Editing a nanobody against a plant LYR motif protein

The target is a LYR motif containing domain-containing protein from Magnoliopsida, possibly a single domain of it.

Target sequence: MAKGSGLIWATAEDLARNRPVVLSLYRQILRALNSPELPLGHAARLAKKAECRAIFIFGAEERSLHNIRDLVEAARHTLGLLNRGRLP

Starting nanobody, numbered sequentially along the chain: QVQLVESGGGVVQPGRSLRLSCAASGFTSSTLYTGWYRQAPGKQRELVARIYSLFGATNYADSVKGRFTISRDNSKNTMYLQMNSLKPEDTAVYYCAAKLFRSGPPDGAYWGQGTQVTVSS

Here is the predicted structure of the unmutated complex.
Amino acid sequence: MAKGSGLIWATAEDLARNRPVVLSLYRQILRALNSPELPLGHAARLAKKAECRAIFIFGAEERSLHNIRDLVEAARHTLGLLNRGRLP
Amino acid sequence: QVQLVESGGGVVQPGRSLRLSCAASGFTSSTLYTGWYRQAPGKQRELVARIYSLFGATNYADSVKGRFTISRDNSKNTMYLQMNSLKPEDTAVYYCAAKLFRSGPPDGAYWGQGTQVTVSS
């Protein structure tokens, strides 16, 4: 399955380059969840933070370049929604 | 084996609605996203709608916003695309897709075989 086209494994260099980006997005999402502009009570904010933490822990195990890129894109998209006061 | 099977395509008149279904099976890990893409003849495959695991956030192509709605029934491992106010430019083969954490085919996503949607007078 990895043989042929498409799936490209991240090198240690790729992972090191991506770590600060991922950590920055993680911190920004957690901060955005505290915004009083979001229609969330205290308990809902804690639940969303726990959900975010679990997803990012899961994503930290990713080793495919394509999958890592898509994880970063998903985080950026979600952060954009939160910064505009929108929540799914 | 990861399998995605689309259904619900057909031929309809402009202004009508269709609902597409995508039955999923064989997932070996959690999803990053599931979604719908489409490809018209001679064009590149394009995003229609995507729903991310992170908070259920949705992302829609501008051309379908307000007309199409993606949803998921996790108890049935089925994803849906409700397509309202259909236009001739919506004519395409529609594919469901899933991106899984730490898993995937050569391009990183699993794809269904596609279902044809034709919108014509």

None of these nanobodies has been made or tested, so every structure and outcome here is a prediction.

Round 1 makes the edit L100G in CDR3 of the starting nanobody, our initial reference. L100 only grazes target E62 and N67. The variant ranks lower and cannot be placed on the target with confidence. Such light contacts explain little, though glycine may make the loop too flexible.

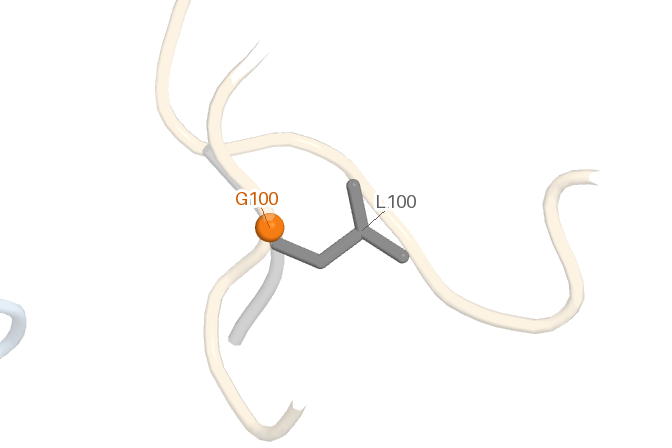
L100G, with the old side chain in gray and the new residue in orange; target residues, blue in close-ups, are too distant to appear here. In every panel, a dashed line is a polar contact in that particular model; the discussion ignores those that don't recur across predictions.

Round 2 tries A57G/D107L. In CDR2, A57 rests against target P88, while D107 in CDR3 brushes target H66. The pair is predicted to destabilize the complex greatly. No reliable binding arrangement emerges, and the effects of the two edits cannot be separated.

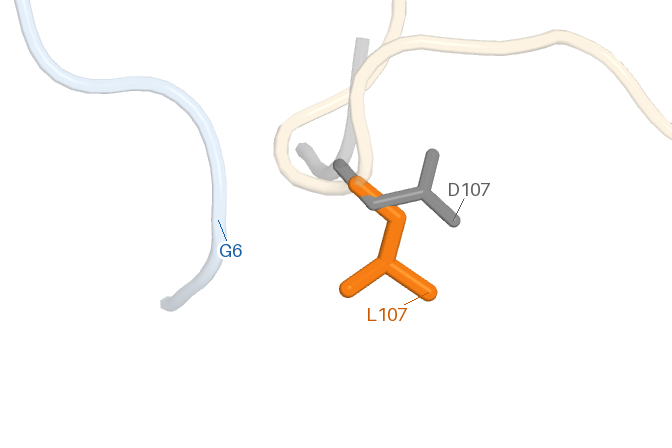
D107L overlaid on the reference's pose, with target G6.

In round 3, G56D adds a charge to CDR2, where glycine scarcely reaches target P88. The ranking is essentially unchanged, and the reference stays. Aspartate makes the same faint contact, suggesting that this position contributes little.

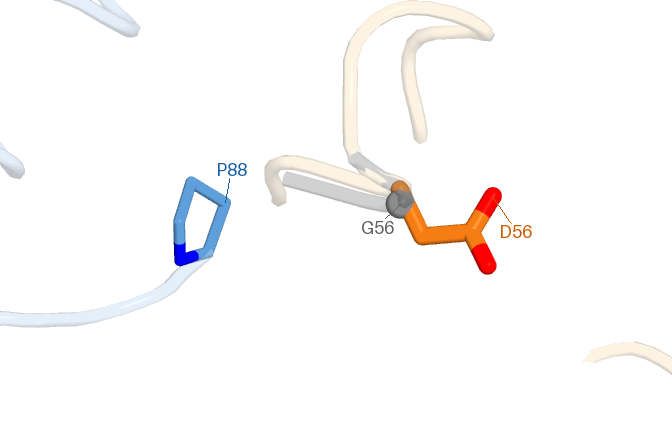
G56D beside target P88.

Round 4 brings S53I, at a CDR2 serine on the fringe of target E51 and I55. The variant ranks about level and is not kept. Isoleucine settles against target I55 and binder K99 adds packing with target N67, but binder F55 loses its backbone hydrogen bond to target E51. The gains and the loss may cancel.

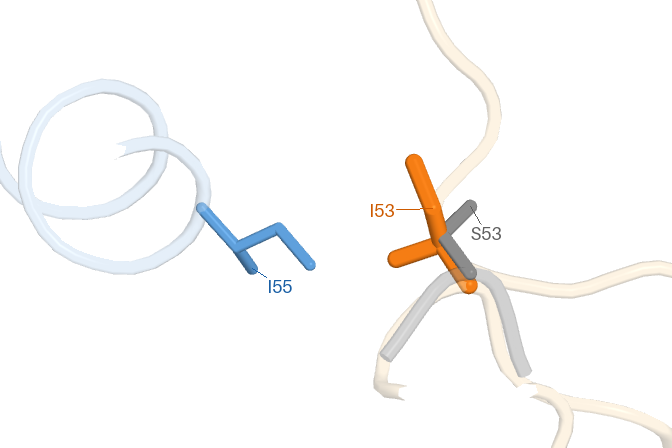
S53I with target I55.

Round 5 combines G56F/K99N. G56 lies just within reach of target P88, while K99 in CDR3 hydrogen-bonds to target N67 and forms a salt bridge with D70. The modelled interface holds steady, leaving the reference in place. Phenylalanine still hardly meets target P88, and binder P106 loses touch with target G6. Asparagine hydrogen-bonds to both of lysine's partners, which may make up for the missing charge.

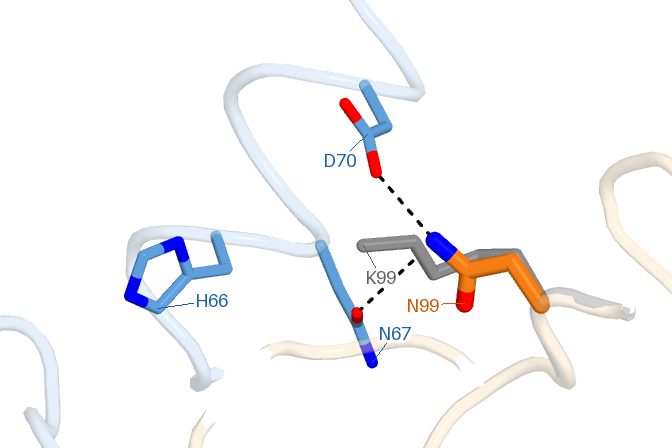
K99N with target H66, N67 and D70.

Round 6 edits CDR2 with F55L/A57W. F55 sits among target L33, K48, E51, C52, T78 and P88, and A57 meets only P88. The pair is predicted to stabilize the complex and becomes the reference. Leucine keeps target K48 and T78, while tryptophan spans H77 and P88. Neighbours adjust too: binder L54 trades target T78 for F56 and A75, and binder R50 loses its salt bridge to target E73. A smaller residue at 55 and a broad ring at 57 may seat the loop better, though this round cannot divide the credit.

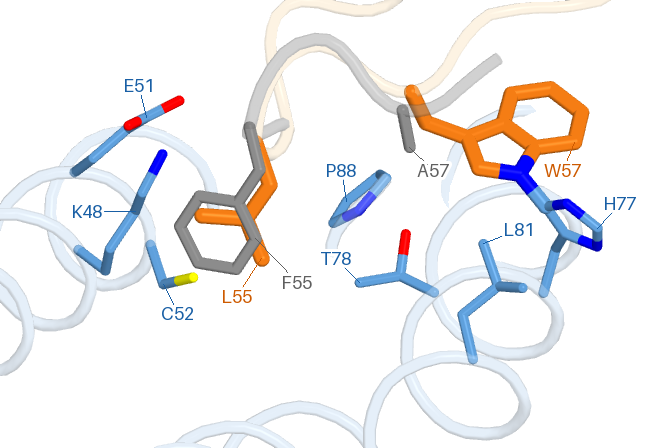
F55L/A57W among target residues including K48, H77, T78 and P88.

In round 7, L32K replaces a CDR1 leucine lying against target N67, D70 and L71. The variant ranks far lower, with no dependable placement on the target. Although target D70 offers an opposite charge, the site probably needs a compact nonpolar group beside L71.

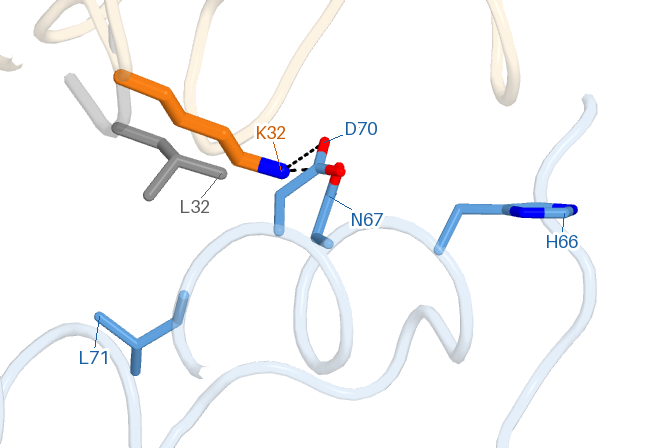
L32K with target H66, N67, D70 and L71.

Round 8 makes S30L, also in CDR1, where serine contacts target F58. The modelled interface improves greatly, and the edit joins the reference. Leucine reaches both I55 and F58 on the target helix, likely covering a hydrophobic patch that serine leaves partly open. Binder R102 also gains a hydrogen bond to the backbone of target E61 and packing with E62.

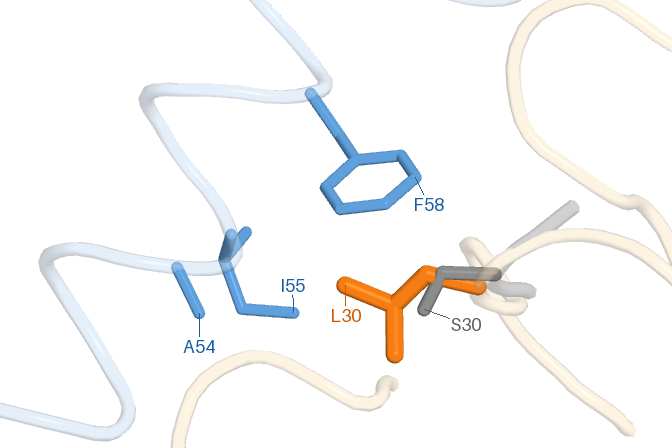
S30L with target A54, I55 and F58.

Round 9 tests Y52V in CDR2, where the tyrosine now lies along target D70 and A74. This is predicted to destabilize the complex severely, and the binding arrangement becomes uncertain. Valine is presumably too short to fill the ring's space.

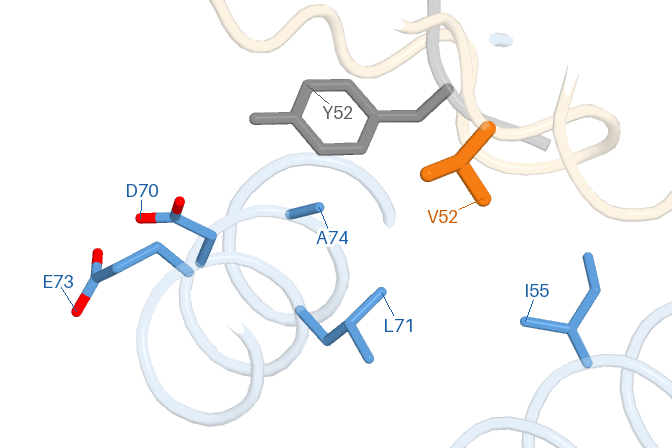
Y52V near target D70, E73 and A74.

Round 10 applies L30D to the leucine covering target I55 and F58. The design ranks far lower. Aspartate keeps only F58, and binder R102 loses its packing with target E62. Like serine, aspartate seems too short and polar for this patch, and its charge would be costly to bury.

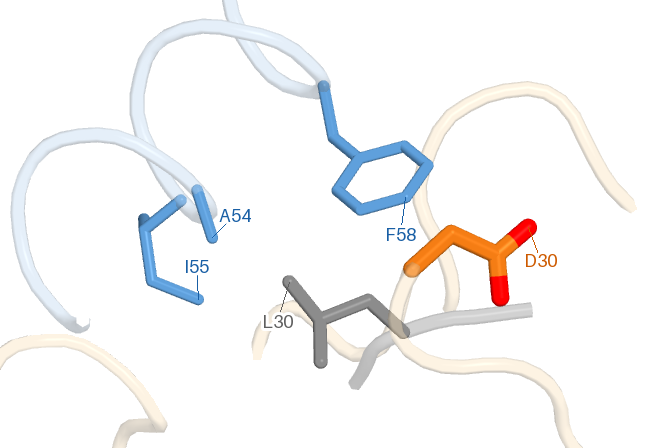
L30D with target A54, I55 and F58.

In round 11, W57A restores the starting alanine where tryptophan touches target A74, H77 and P88. The modelled interface deteriorates. Alanine retains just P88, and although binder T58 and N59 pick up target H77, they apparently cannot replace the ring. Tryptophan therefore makes its own predicted contribution.

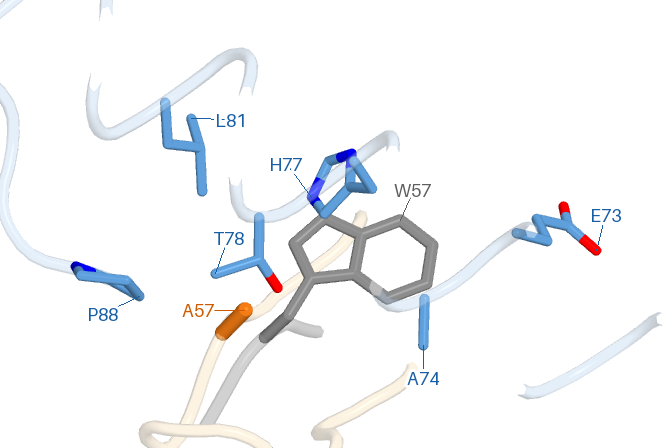
W57A near target A74, H77 and P88.

Round 12 makes the other reversal, L55F, at a leucine contacting target K48, C52, T78 and P88. The variant ranks far below the reference. Yet phenylalanine keeps those partners, adds target I29, L33 and E51, and regains the backbone hydrogen bond to E51. The contacts do not explain the result, though the ring may crowd the site.

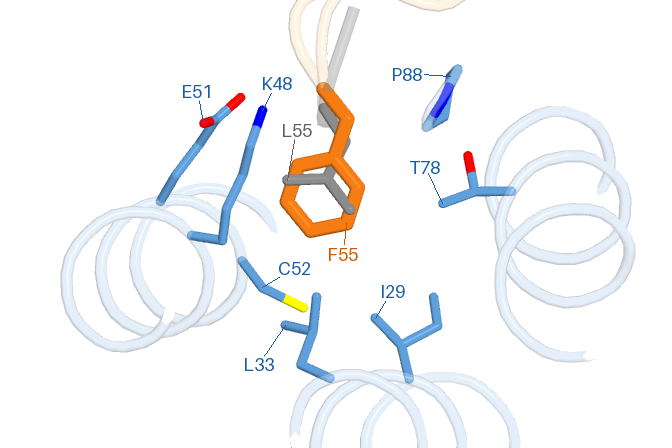
L55F among target I29, L33, K48, E51, C52, T78 and P88.

Round 13 tries Y52R, replacing the ring beside target D70 and A74. The edit is predicted to destabilize the complex. Arginine keeps A74 and forms a salt bridge with target E73, while binder W57 exchanges target A74 and H77 for T78. Taken with the valine result, this suggests that a long side chain is only a partial substitute for the ring, which may help position CDR2.

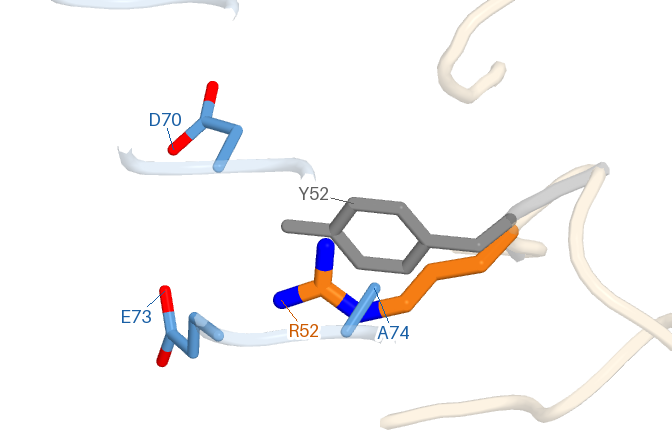
Y52R with target D70, E73 and A74.

Round 14 pairs L32F/R50Y. In the current reference, L32 touches target N67 and L71, and R50 in CDR2 forms a salt bridge with target D70. The variant ranks much lower, and its position on the target is unresolved. Extra bulk at 32, lost charge at 50, or both could be responsible.

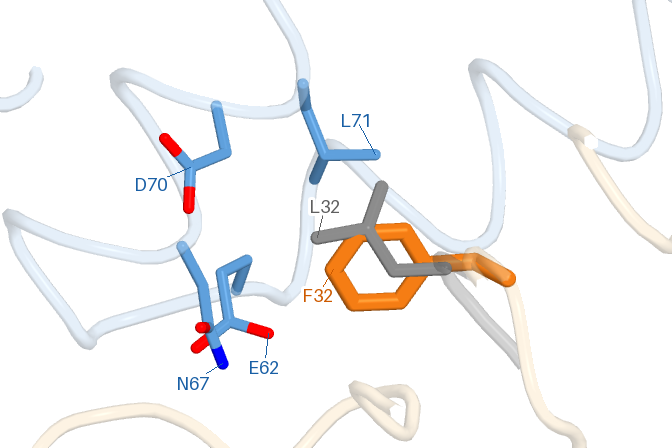
L32F with target E62, N67, D70 and L71.

Round 15 introduces Y33R/L55I. Y33 in CDR1 skims target D70, and L55 nestles among target K48, C52, T78 and P88. The modelled interface deteriorates sharply. Arginine makes a salt bridge to D70, but binder K99 lets go of target N67. Isoleucine gains target L33 while losing K48 and C52. Its branching near the backbone may fit poorly, or arginine may disturb the polar network; neither edit is tested alone.

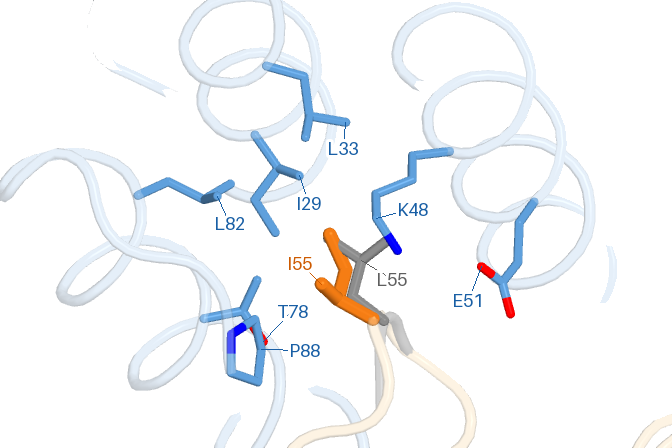
L55I near target L33, K48, T78 and P88.

Round 16 changes CDR3 with F101I/P106I. F101 lies over target I55, F58 and G59, whereas P106 has only a glancing contact with target L7. Together the edits are predicted to destabilize the complex strongly, leaving no trustworthy arrangement. Losing either the flat ring or proline's rigidity could account for this.

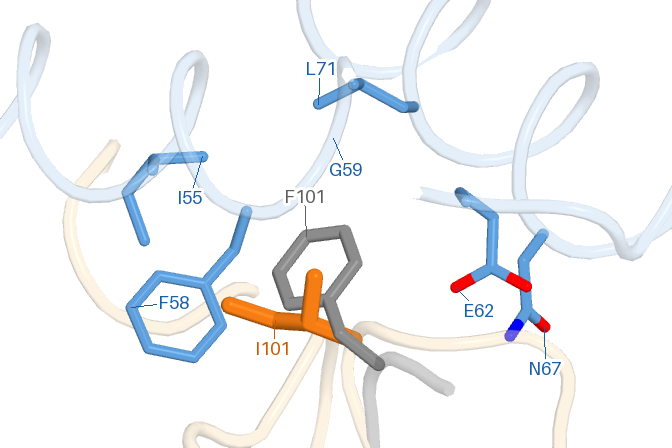
F101I overlaid on the reference's pose, near target I55, F58 and G59.

The best design overall carries S30L/F55L/A57W. It ranks far higher than the start, and its interface is predicted with confidence.

Final sequence: QVQLVESGGGVVQPGRSLRLSCAASGFTSLTLYTGWYRQAPGKQRELVARIYSLLGWTNYADSVKGRFTISRDNSKNTMYLQMNSLKPEDTAVYYCAAKLFRSGPPDGAYWGQGTQVTVSS

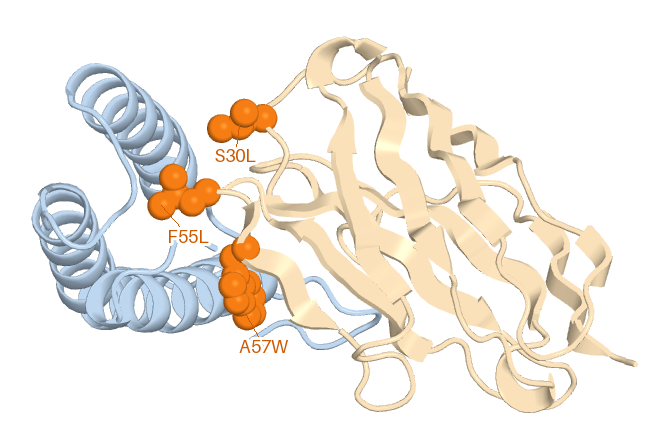
The final complex, with the target in pale blue, the binder in pale orange and the S30L/F55L/A57W side chains as orange spheres.

The predictions favor a binder that covers this target's helices with well-fitted hydrophobic side chains. Single edits support leucine at binder position 30 against target I55 and F58, leucine at 32 beside target L71, and leucine at 55 among target K48, C52, T78 and P88. They also support aromatic rings at binder positions 52 and 57: tyrosine along target D70 and A74, and tryptophan across A74, H77 and P88. Binder L54 and F101 extend the nonpolar surface around target I55, though neither is edited alone.

Polar contacts complete the modelled interface. Binder R50 and K99 pair with target D70, binder K99 and the L100 backbone hydrogen-bond to target N67, and binder R102 holds target E61 and E62. Positive side chains suit this acidic stretch, although asparagine appears tolerable at binder position 99.

The predictions argue against aspartate at binder position 30, lysine at 32, phenylalanine at 55, glycine at 100, and removing the rings at 52 or 57. The edits tried at 53 and 56 bring no evident gain. An extra contact or salt bridge is not enough to raise the ranking, and what seems to matter more is a side chain that fits its site without unsettling its neighbours.